# Fitting a nanobody to 4a-hydroxytetrahydrobiopterin dehydratase

The nanobody covers a patch of 4a-hydroxytetrahydrobiopterin dehydratase where a helix leads through a loop into a strand. This surface mixes nonpolar side chains with glutamates, and it exposes backbone for hydrogen bonding. All structures and effects described here come from computer prediction, not from measurement.

Target: MDSLKEKKCAACEGLVDALPMEEIQKFVPRVPEWELYEEEKVPKIRRRYRVKNFVEGVKFFNDICEIAESENHHPDLHLEGYQHVTVCIYTHSVRGLTENDFILAAKIDGLQPKLSKYHKSKQAQQTTK

Starting binder: QVQLQESGGGLVQAGGSLRLSCAASGTIRSVFLEGWYRQAPGKERELVAGILINGYLYYADSVKGRFTISRDNAKNTVYLQMNSLKPEDTAVYYCAVNKVFSLRASDPYGYWGQGTQVTVSS

Predicted starting complex, target first:
Amino acid sequence: MDSLKEKKCAACEGLVDALPMEEIQKFVPRVPEWELYEEEKVPKIRRRYRVKNFVEGVKFFNDICEIAESENHHPDLHLEGYQHVTVCIYTHSVRGLTENDFILAAKIDGLQPKLSKYHKSKQAQQTTK
Amino acid sequence: QVQLQESGGGLVQAGGSLRLSCAASGTIRSVFLEGWYRQAPGKERELVAGILINGYLYYADSVKGRFTISRDNAKNTVYLQMNSLKPEDTAVYYCAVNKVFSLRASDPYGYWGQGTQVTVSS
């Protein structure tokens, strides 16, 4: 079984093209907590967290920093409203996604930040008629 | 805005078939995924089948070869043909129009139907 988190990011020194959507769609299920989106026609992936508090968000960023430096591949990190974290990943040099983006996402998924008890609380029920 | 109306759920014997319909009203712009999610009791909502922005079709491994998603552009309706149904397909099925491709449900980015119950008896 091919595990993304056990791979090493490769250098993208202008010799790697962005993945076509056909290949991207095969990677997304391998990082199921991440969502594929488009921003100014650039495909990207992101994962949202509701961390316990601001301190835990900053600690989480430090853990991510260690991974990103080790892989020489860096995400965008957003901490807003003191507990709302968004981690966004894409490969800037190709204006899109490469395997490295999914490798980084899988490694970040190995981290266990302290989350709010409301992290997965979504108002999605239409239980009454 | 967009409103989604689901139909076609119900009770069916294992091995049987159902066809779910999702009629959309209003203008749909910047759609990344049109599709069907399902949620079984005690489980998280999962993407079952979807039509991505580039026309590619996604199916969860558990339904490949049994379910078919399609779209009728003239009727602005998405269909899920479910064949060879199994008891483990029992769930509430939700039609969704999302601005992202996510295997998890994503309320902030899309429109959802009310859900329709599919029950497969053994």

Numbering runs sequentially along each chain and follows no antibody scheme. At the start, binder F32 in CDR1 lies against target M21, L36 and E38, while N54 and Y56 in CDR2 meet the helix. CDR3 supplies V100, F101, S102, L103, R104 and Y109. Each mutant is made from, and compared with, the baseline, meaning the best binder so far.

## 1. Positions 54 and 102

The edits are N to D at position 54 and S to R at position 102. The model says they weaken the interface.

Binder residue 54 still rests on target M21 and residue 102 on target E35, but the pose shifts. Arginine might seem a natural partner for glutamate, yet no salt bridge appears. Its bulk, or the new charge beside methionine, may be the cost. The starting binder remains the baseline.

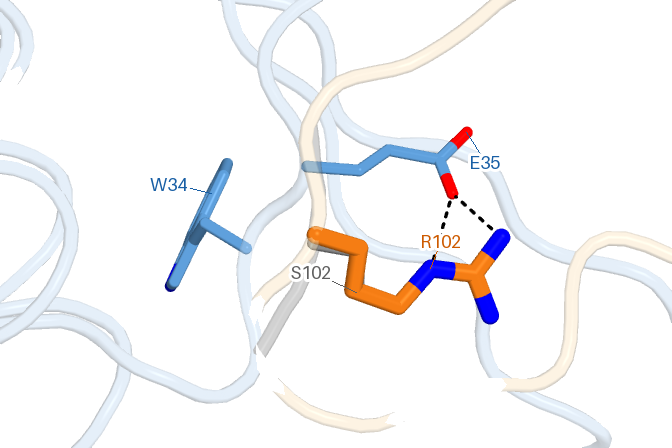
S to R at position 102, with the old side chain gray, the new one orange, and target W34 and E35 blue. Here and below, any dashes link polar atoms that lie close in one sampled model; the text follows the consensus of the predictions, so the two can differ.

## 2. Positions 56 and 101

When Y to N at position 56 and F to L at position 101 are modeled, the complex is greatly destabilized.

In the baseline, binder Y56 lies against target E22 and Q25. Binder F101 nestles among target Q25, V28 and L36, and its backbone hydrogen-bonds to that of L36. The mutant cannot be placed reliably, so its contacts are unknown. Losing either aromatic ring could loosen the fit.

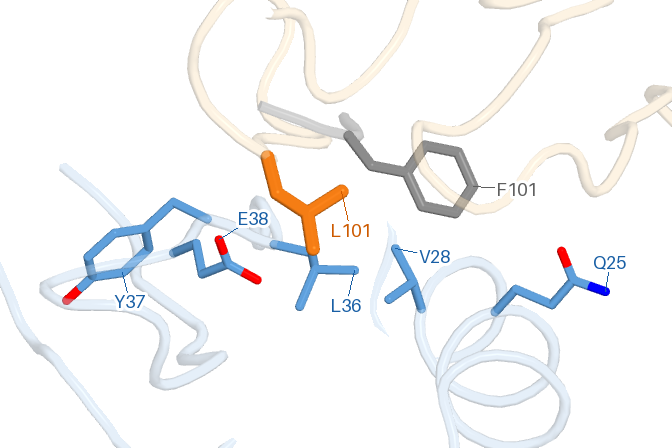
F to L at position 101, overlaid on the baseline pose near target Q25, V28 and L36.

## 3. Positions 52 and 98

For L to I at position 52 with N to S at position 98, the prediction is favorable.

Binder residue 52 only grazes target Q25 before and after, and residue 98 has no consistent target contact in either form. The contacts do not explain the gain, although an effect on loop shape is possible. Both edits enter the baseline.

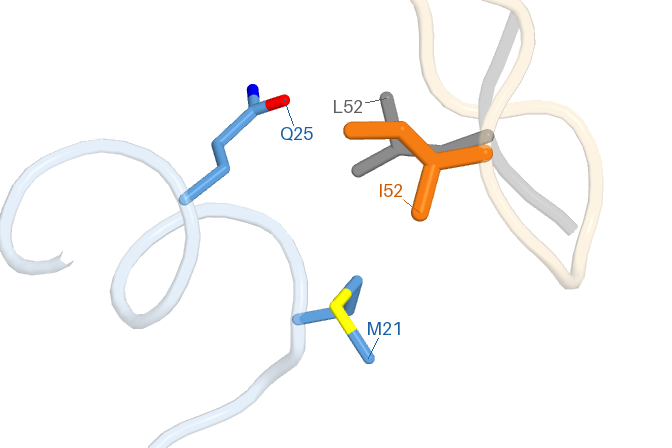
L to I at position 52, beside target M21 and Q25.

## 4. Positions 101 and 102

This mutant carries F to W at position 101 and S to T at position 102. The model says the interface is much weaker.

No dependable pose emerges. Tryptophan may be too large for the space phenylalanine fills by target V28 and L36, while threonine adds a branch where serine meets target E35. Even chemically conservative edits can be costly. Neither is kept.

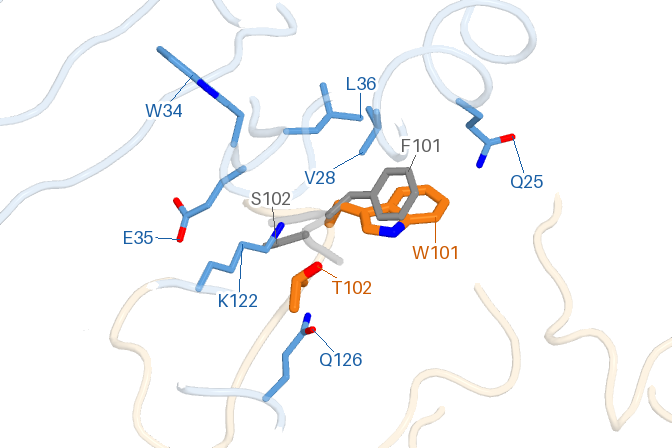
F to W at position 101 and S to T at position 102, with target Q25, V28, E35 and L36.

## 5. Positions 56 and 110

Modeling Y to N at position 56 with G to A at position 110 gives a more stable complex.

In the current baseline, binder Y56 only brushes target Q25. The smaller N56 sits against Q25 and hydrogen-bonds to it, and the backbone of binder L57 gains a hydrogen bond to Q25 too. Amides pair well because each can both donate and accept. Binder residue 110 has no regular target contact either way, though alanine could stiffen CDR3, so the credit cannot be divided.

Both edits join the baseline. Since N56 is acceptable here, leucine at 101 becomes the likelier problem in mutant 2.

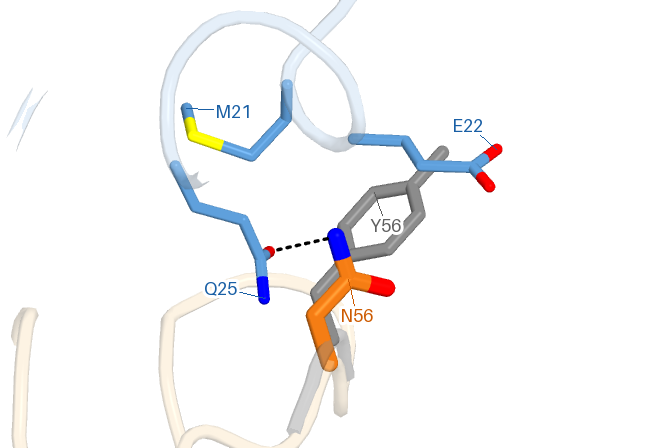
Y to N at position 56, beside target M21, E22 and Q25.

## 6. Positions 54 and 101

For N to D at position 54 with F to L at position 101, the prediction is strongly unfavorable.

Binder N54 now makes no lasting target contact, whereas F101 still occupies its site by target Q25, V28 and L36. The mutant's placement is uncertain. Leucine is hydrophobic but lacks the ring's broad face, which may matter here, though aspartate could also contribute.

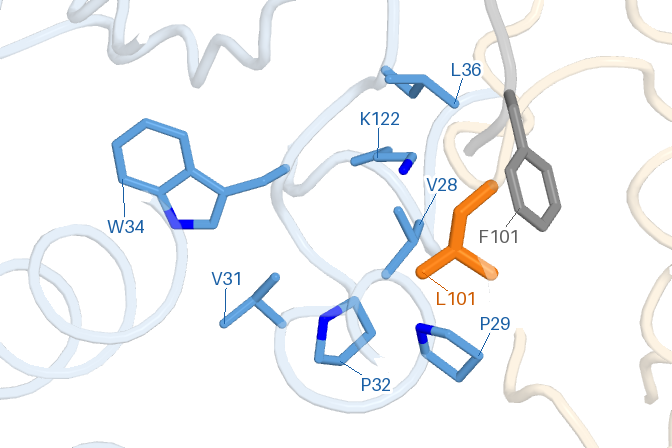
F to L at position 101, with target V28, P29, W34 and L36.

## 7. Positions 101 and 105

The edits are F to L at position 101 and A to P at position 105. According to the model, they sharply weaken the interface.

Binder A105 only skims target A124 in the baseline, and the mutant has no trustworthy pose. The loss of F101 is again a plausible cause, but proline also restricts the backbone and could distort CDR3.

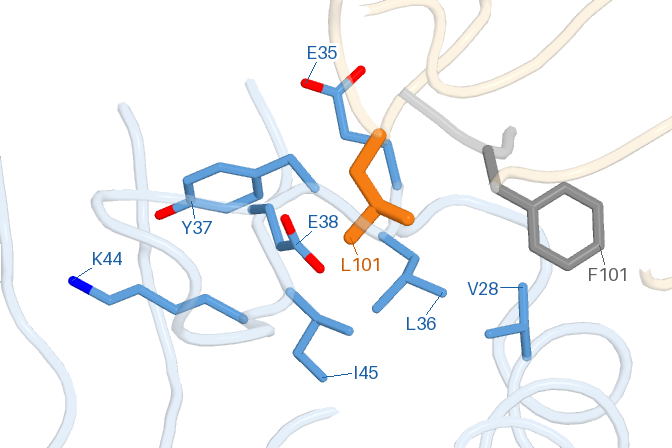
F to L at position 101, overlaid on the baseline pose near target V28, E35 and L36.

## 8. Positions 101 and 108

With F to L at position 101 and P to D at position 108, the modeled complex is far less stable.

Binder P108 lightly touches target R48 and Q125, so an aspartate could in principle pair with the arginine. No reliable arrangement emerges to show such a pair, and any benefit appears unable to offset the loss of the phenylalanine and proline.

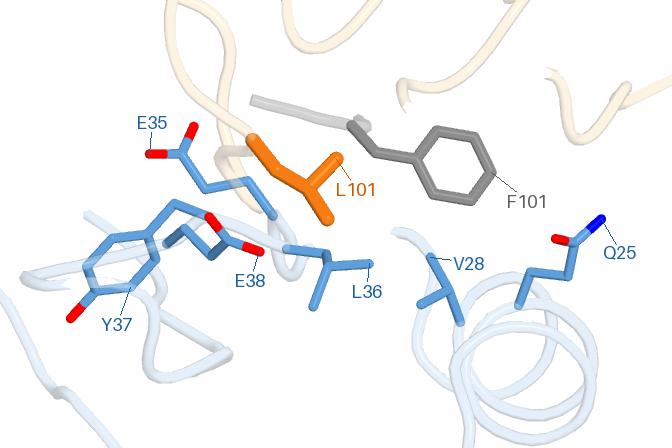
F to L at position 101, superimposed on the baseline pose by target Q25, V28 and L36.

## 9. Positions 107 and 108

For D to K at position 107 with P to L at position 108, the computed effect is very unfavorable.

Binder D107 has only glancing contact with target E35. K107 forms a salt bridge with target E33, hydrogen-bonds to H119 and leans on Q123, which binder L108 also grazes. However, the pose shifts: binder N56 meets target M21, and binder S106 loses its hydrogen bond to target E35. The new contacts apparently fail to repay the rearrangement.

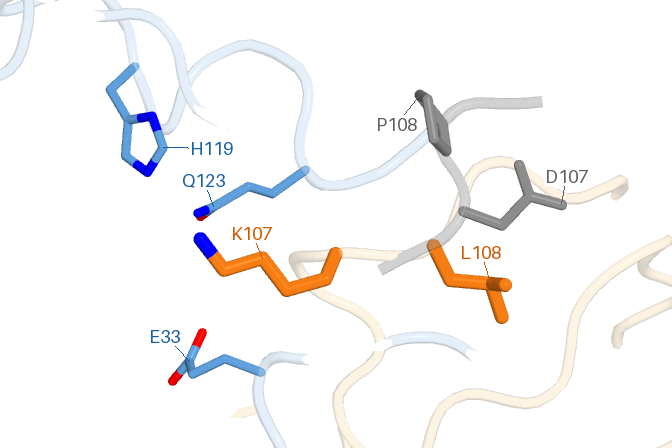
D to K at position 107 and P to L at position 108, with the baseline binder overlaid on the new pose near target E33, H119 and Q123.

## 10. Positions 29 and 105

This mutant has R to E at position 29 and A to P at position 105. The model says they severely weaken the interface.

Binder R29 has no stable target contact and A105 scarcely reaches target A124, so direct contacts do not explain why the pose becomes uncertain. Proline may misshape CDR3, or the charge reversal may be unwelcome near an acidic surface.

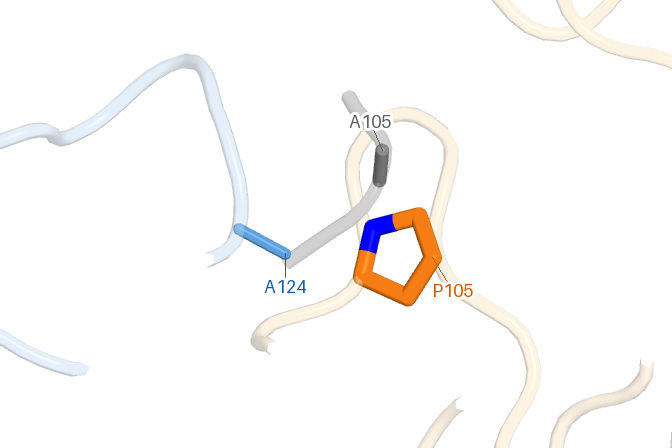
A to P at position 105, overlaid on the baseline pose beside target A124.

## 11. Positions 31 and 101

When V to P at position 31 and F to L at position 101 are modeled, the complex is heavily destabilized.

Binder V31 makes no regular target contact, but proline there could disturb neighboring F32. With no reliable pose, that remains a guess. The simpler reading is that leucine again fails to replace the ring against target V28 and L36.

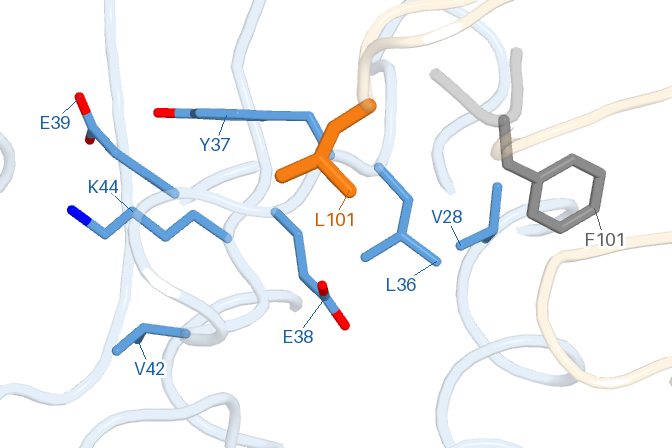
F to L at position 101, placed on the baseline pose near target V28, L36 and Y37.

## 12. Positions 103 and 111

For L to Y at position 103 with Y to D at position 111, the prediction is highly unfavorable.

In the baseline, binder L103 rests on target P29 and P32, and binder Y111 lies against target K129. The mutant cannot be positioned with confidence. Tyrosine may crowd the prolines, while aspartate, despite complementing lysine's charge, gives up a broad packing surface.

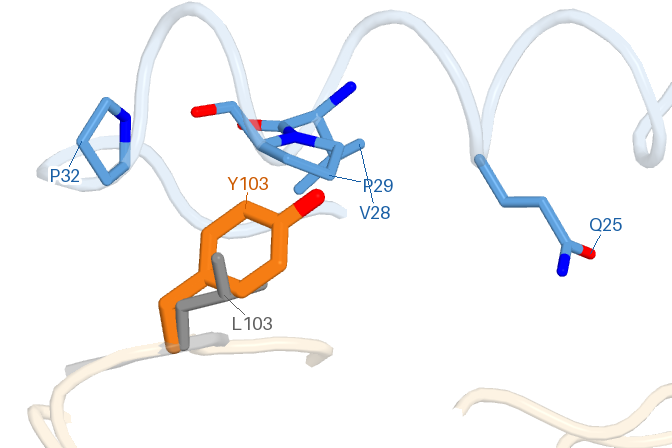
L to Y at position 103, overlaid on the baseline pose by target P29 and P32.

## 13. Positions 52 and 111

The edits are I to K at position 52 and Y to W at position 111. The model reports a much weaker interface.

Binder I52 now sits against target Q25, where lysine could bring a partly buried charge close to the CDR2 hydrogen bonds. Tryptophan enlarges the ring that meets target K129. Without a credible pose, either edit may be responsible.

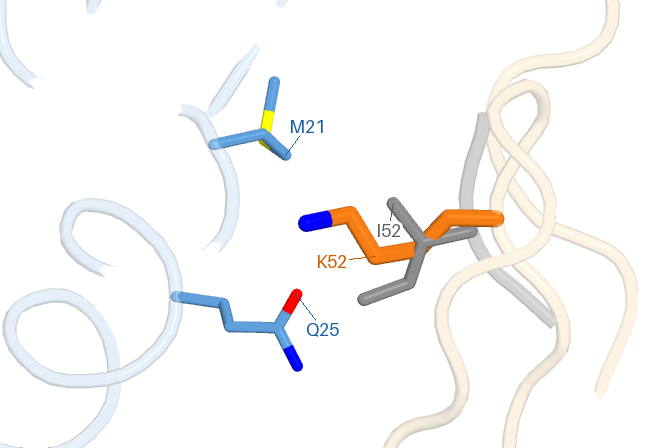
I to K at position 52, overlaid on the baseline pose near target M21 and Q25.

## 14. Positions 104 and 108

Modeling R to L at position 104 with P to N at position 108 greatly destabilizes the complex.

Binder R104 lies along target P32 and E33 and forms a salt bridge with E33. Leucine cannot make that bridge and meets target K122 instead, while binder N108 just reaches target R48. Binder Y109 gains packing against target R46 and R48, but binder S106 loses its bond to target E35. The lost polar interactions probably outweigh the new packing.

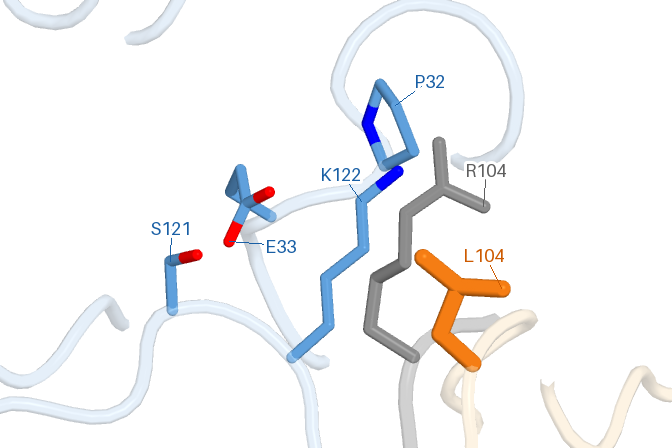
R to L at position 104, with target P32, E33 and K122.

## 15. Positions 101 and 111

For F to N at position 101 with Y to W at position 111, the predicted effect is strongly unfavorable.

The mutant has no well-defined pose. Small, polar asparagine seems a poor match for target V28 and L36. Tryptophan, replacing the tyrosine by target K129, also appears in mutant 13 and may carry its own cost.

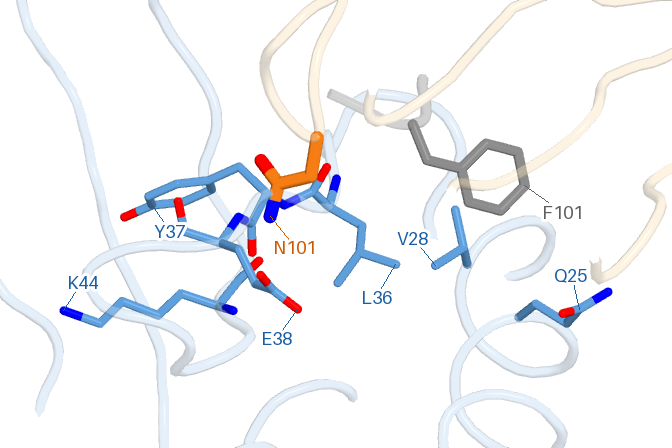
F to N at position 101, overlaid on the baseline pose by target Q25, V28 and L36.

## 16. Positions 100 and 108

This mutant combines V to F at position 100 and P to E at position 108. The model says they greatly weaken the interface.

Binder V100 fits against target E35 and Y37, where a phenyl ring may lack room. Replacing proline could also loosen the loop. The mutant's placement is too uncertain to separate these ideas.

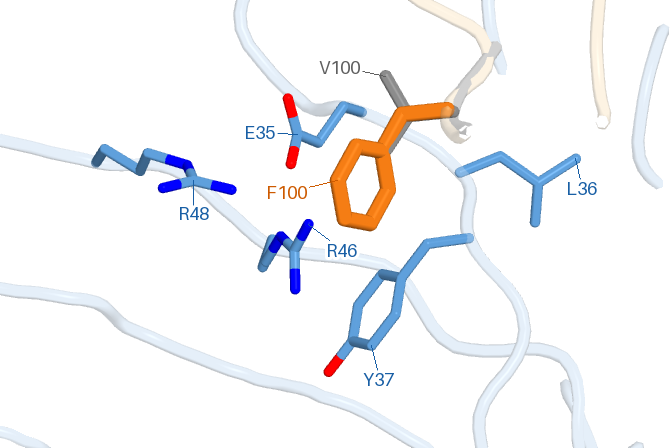
V to F at position 100, superimposed on the baseline pose near target E35, L36 and Y37.

## 17. Positions 108 and 110

When P to D at position 108 and A to G at position 110 are modeled, the complex is destabilized.

Binder D108 forms a salt bridge with target R48, which proline hardly reaches, and residue 110 still lacks a consistent contact. Binder Y109 gains contact with target R46 and a hydrogen bond to R48. Meanwhile, binder S106 switches its hydrogen bond from target E35 to R48, and binder R104 loses its packing against target P32 and E33. This looks like a poor trade, though restoring a flexible glycine may also matter. The baseline stays.

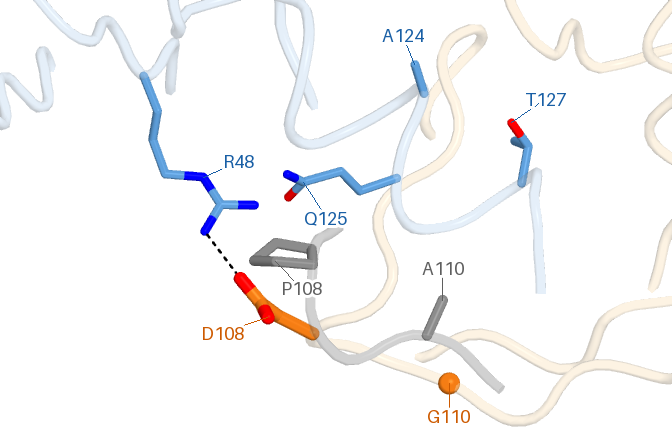
P to D at position 108 and A to G at position 110, with target R48, A124 and Q125.

## 18. Positions 52 and 101

For I to L at position 52 with F to M at position 101, the prediction is very unfavorable.

The first edit restores the starting residue beside target Q25. The second swaps the rigid ring against target V28 and L36 for a flexible chain. No convincing pose results, which suggests that hydrophobicity alone is insufficient at 101, although the reversion may contribute.

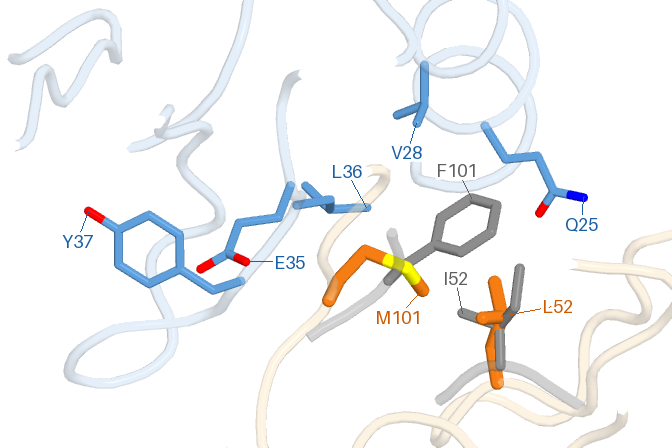
F to M at position 101 and I to L at position 52, overlaid on the baseline pose near target Q25, V28 and L36.

## What this target wants from a binder

The best design is mutant 5, which carries L to I at position 52, Y to N at position 56, N to S at position 98 and G to A at position 110. It is predicted to be far better than the start, with moderate confidence in the modeled interface.

Final binder: QVQLQESGGGLVQAGGSLRLSCAASGTIRSVFLEGWYRQAPGKERELVAGIIINGNLYYADSVKGRFTISRDNAKNTVYLQMNSLKPEDTAVYYCAVSKVFSLRASDPYAYWGQGTQVTVSS

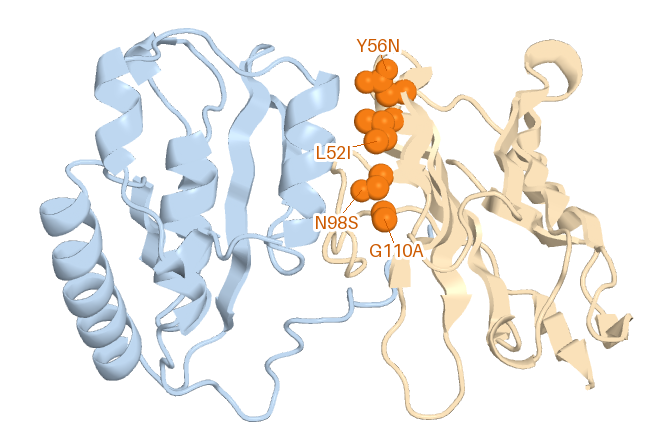
The final complex, with the target pale blue, the binder pale orange and side chains that differ from the start as orange spheres.

The predictions favor keeping the center of CDR3 intact. Binder F101 lies against target Q25, V28 and L36 and pairs with the L36 backbone. Every mutant with leucine, methionine, tryptophan or asparagine there fares far worse, although each also carries another edit.

Around it, the favored binder has compact V100 against target E35 and Y37, small polar S102 and S106 at target E35, aliphatic L103 on target P29 and P32, and positive R104 at target E33. Aromatic F32 covers target M21 and the strand, and aromatic Y111 meets target K129. In CDR2, the predictions favor nonpolar I52 and the amide of N56, which join the L57 backbone around target Q25.

The predictions argue against adding bulk at binder positions 100 to 103, placing proline at 105 or removing it from 108, though the paired edits leave individual blame uncertain. They also disfavor new salt bridges that come at the expense of the existing contacts with target P32, E33 and E35.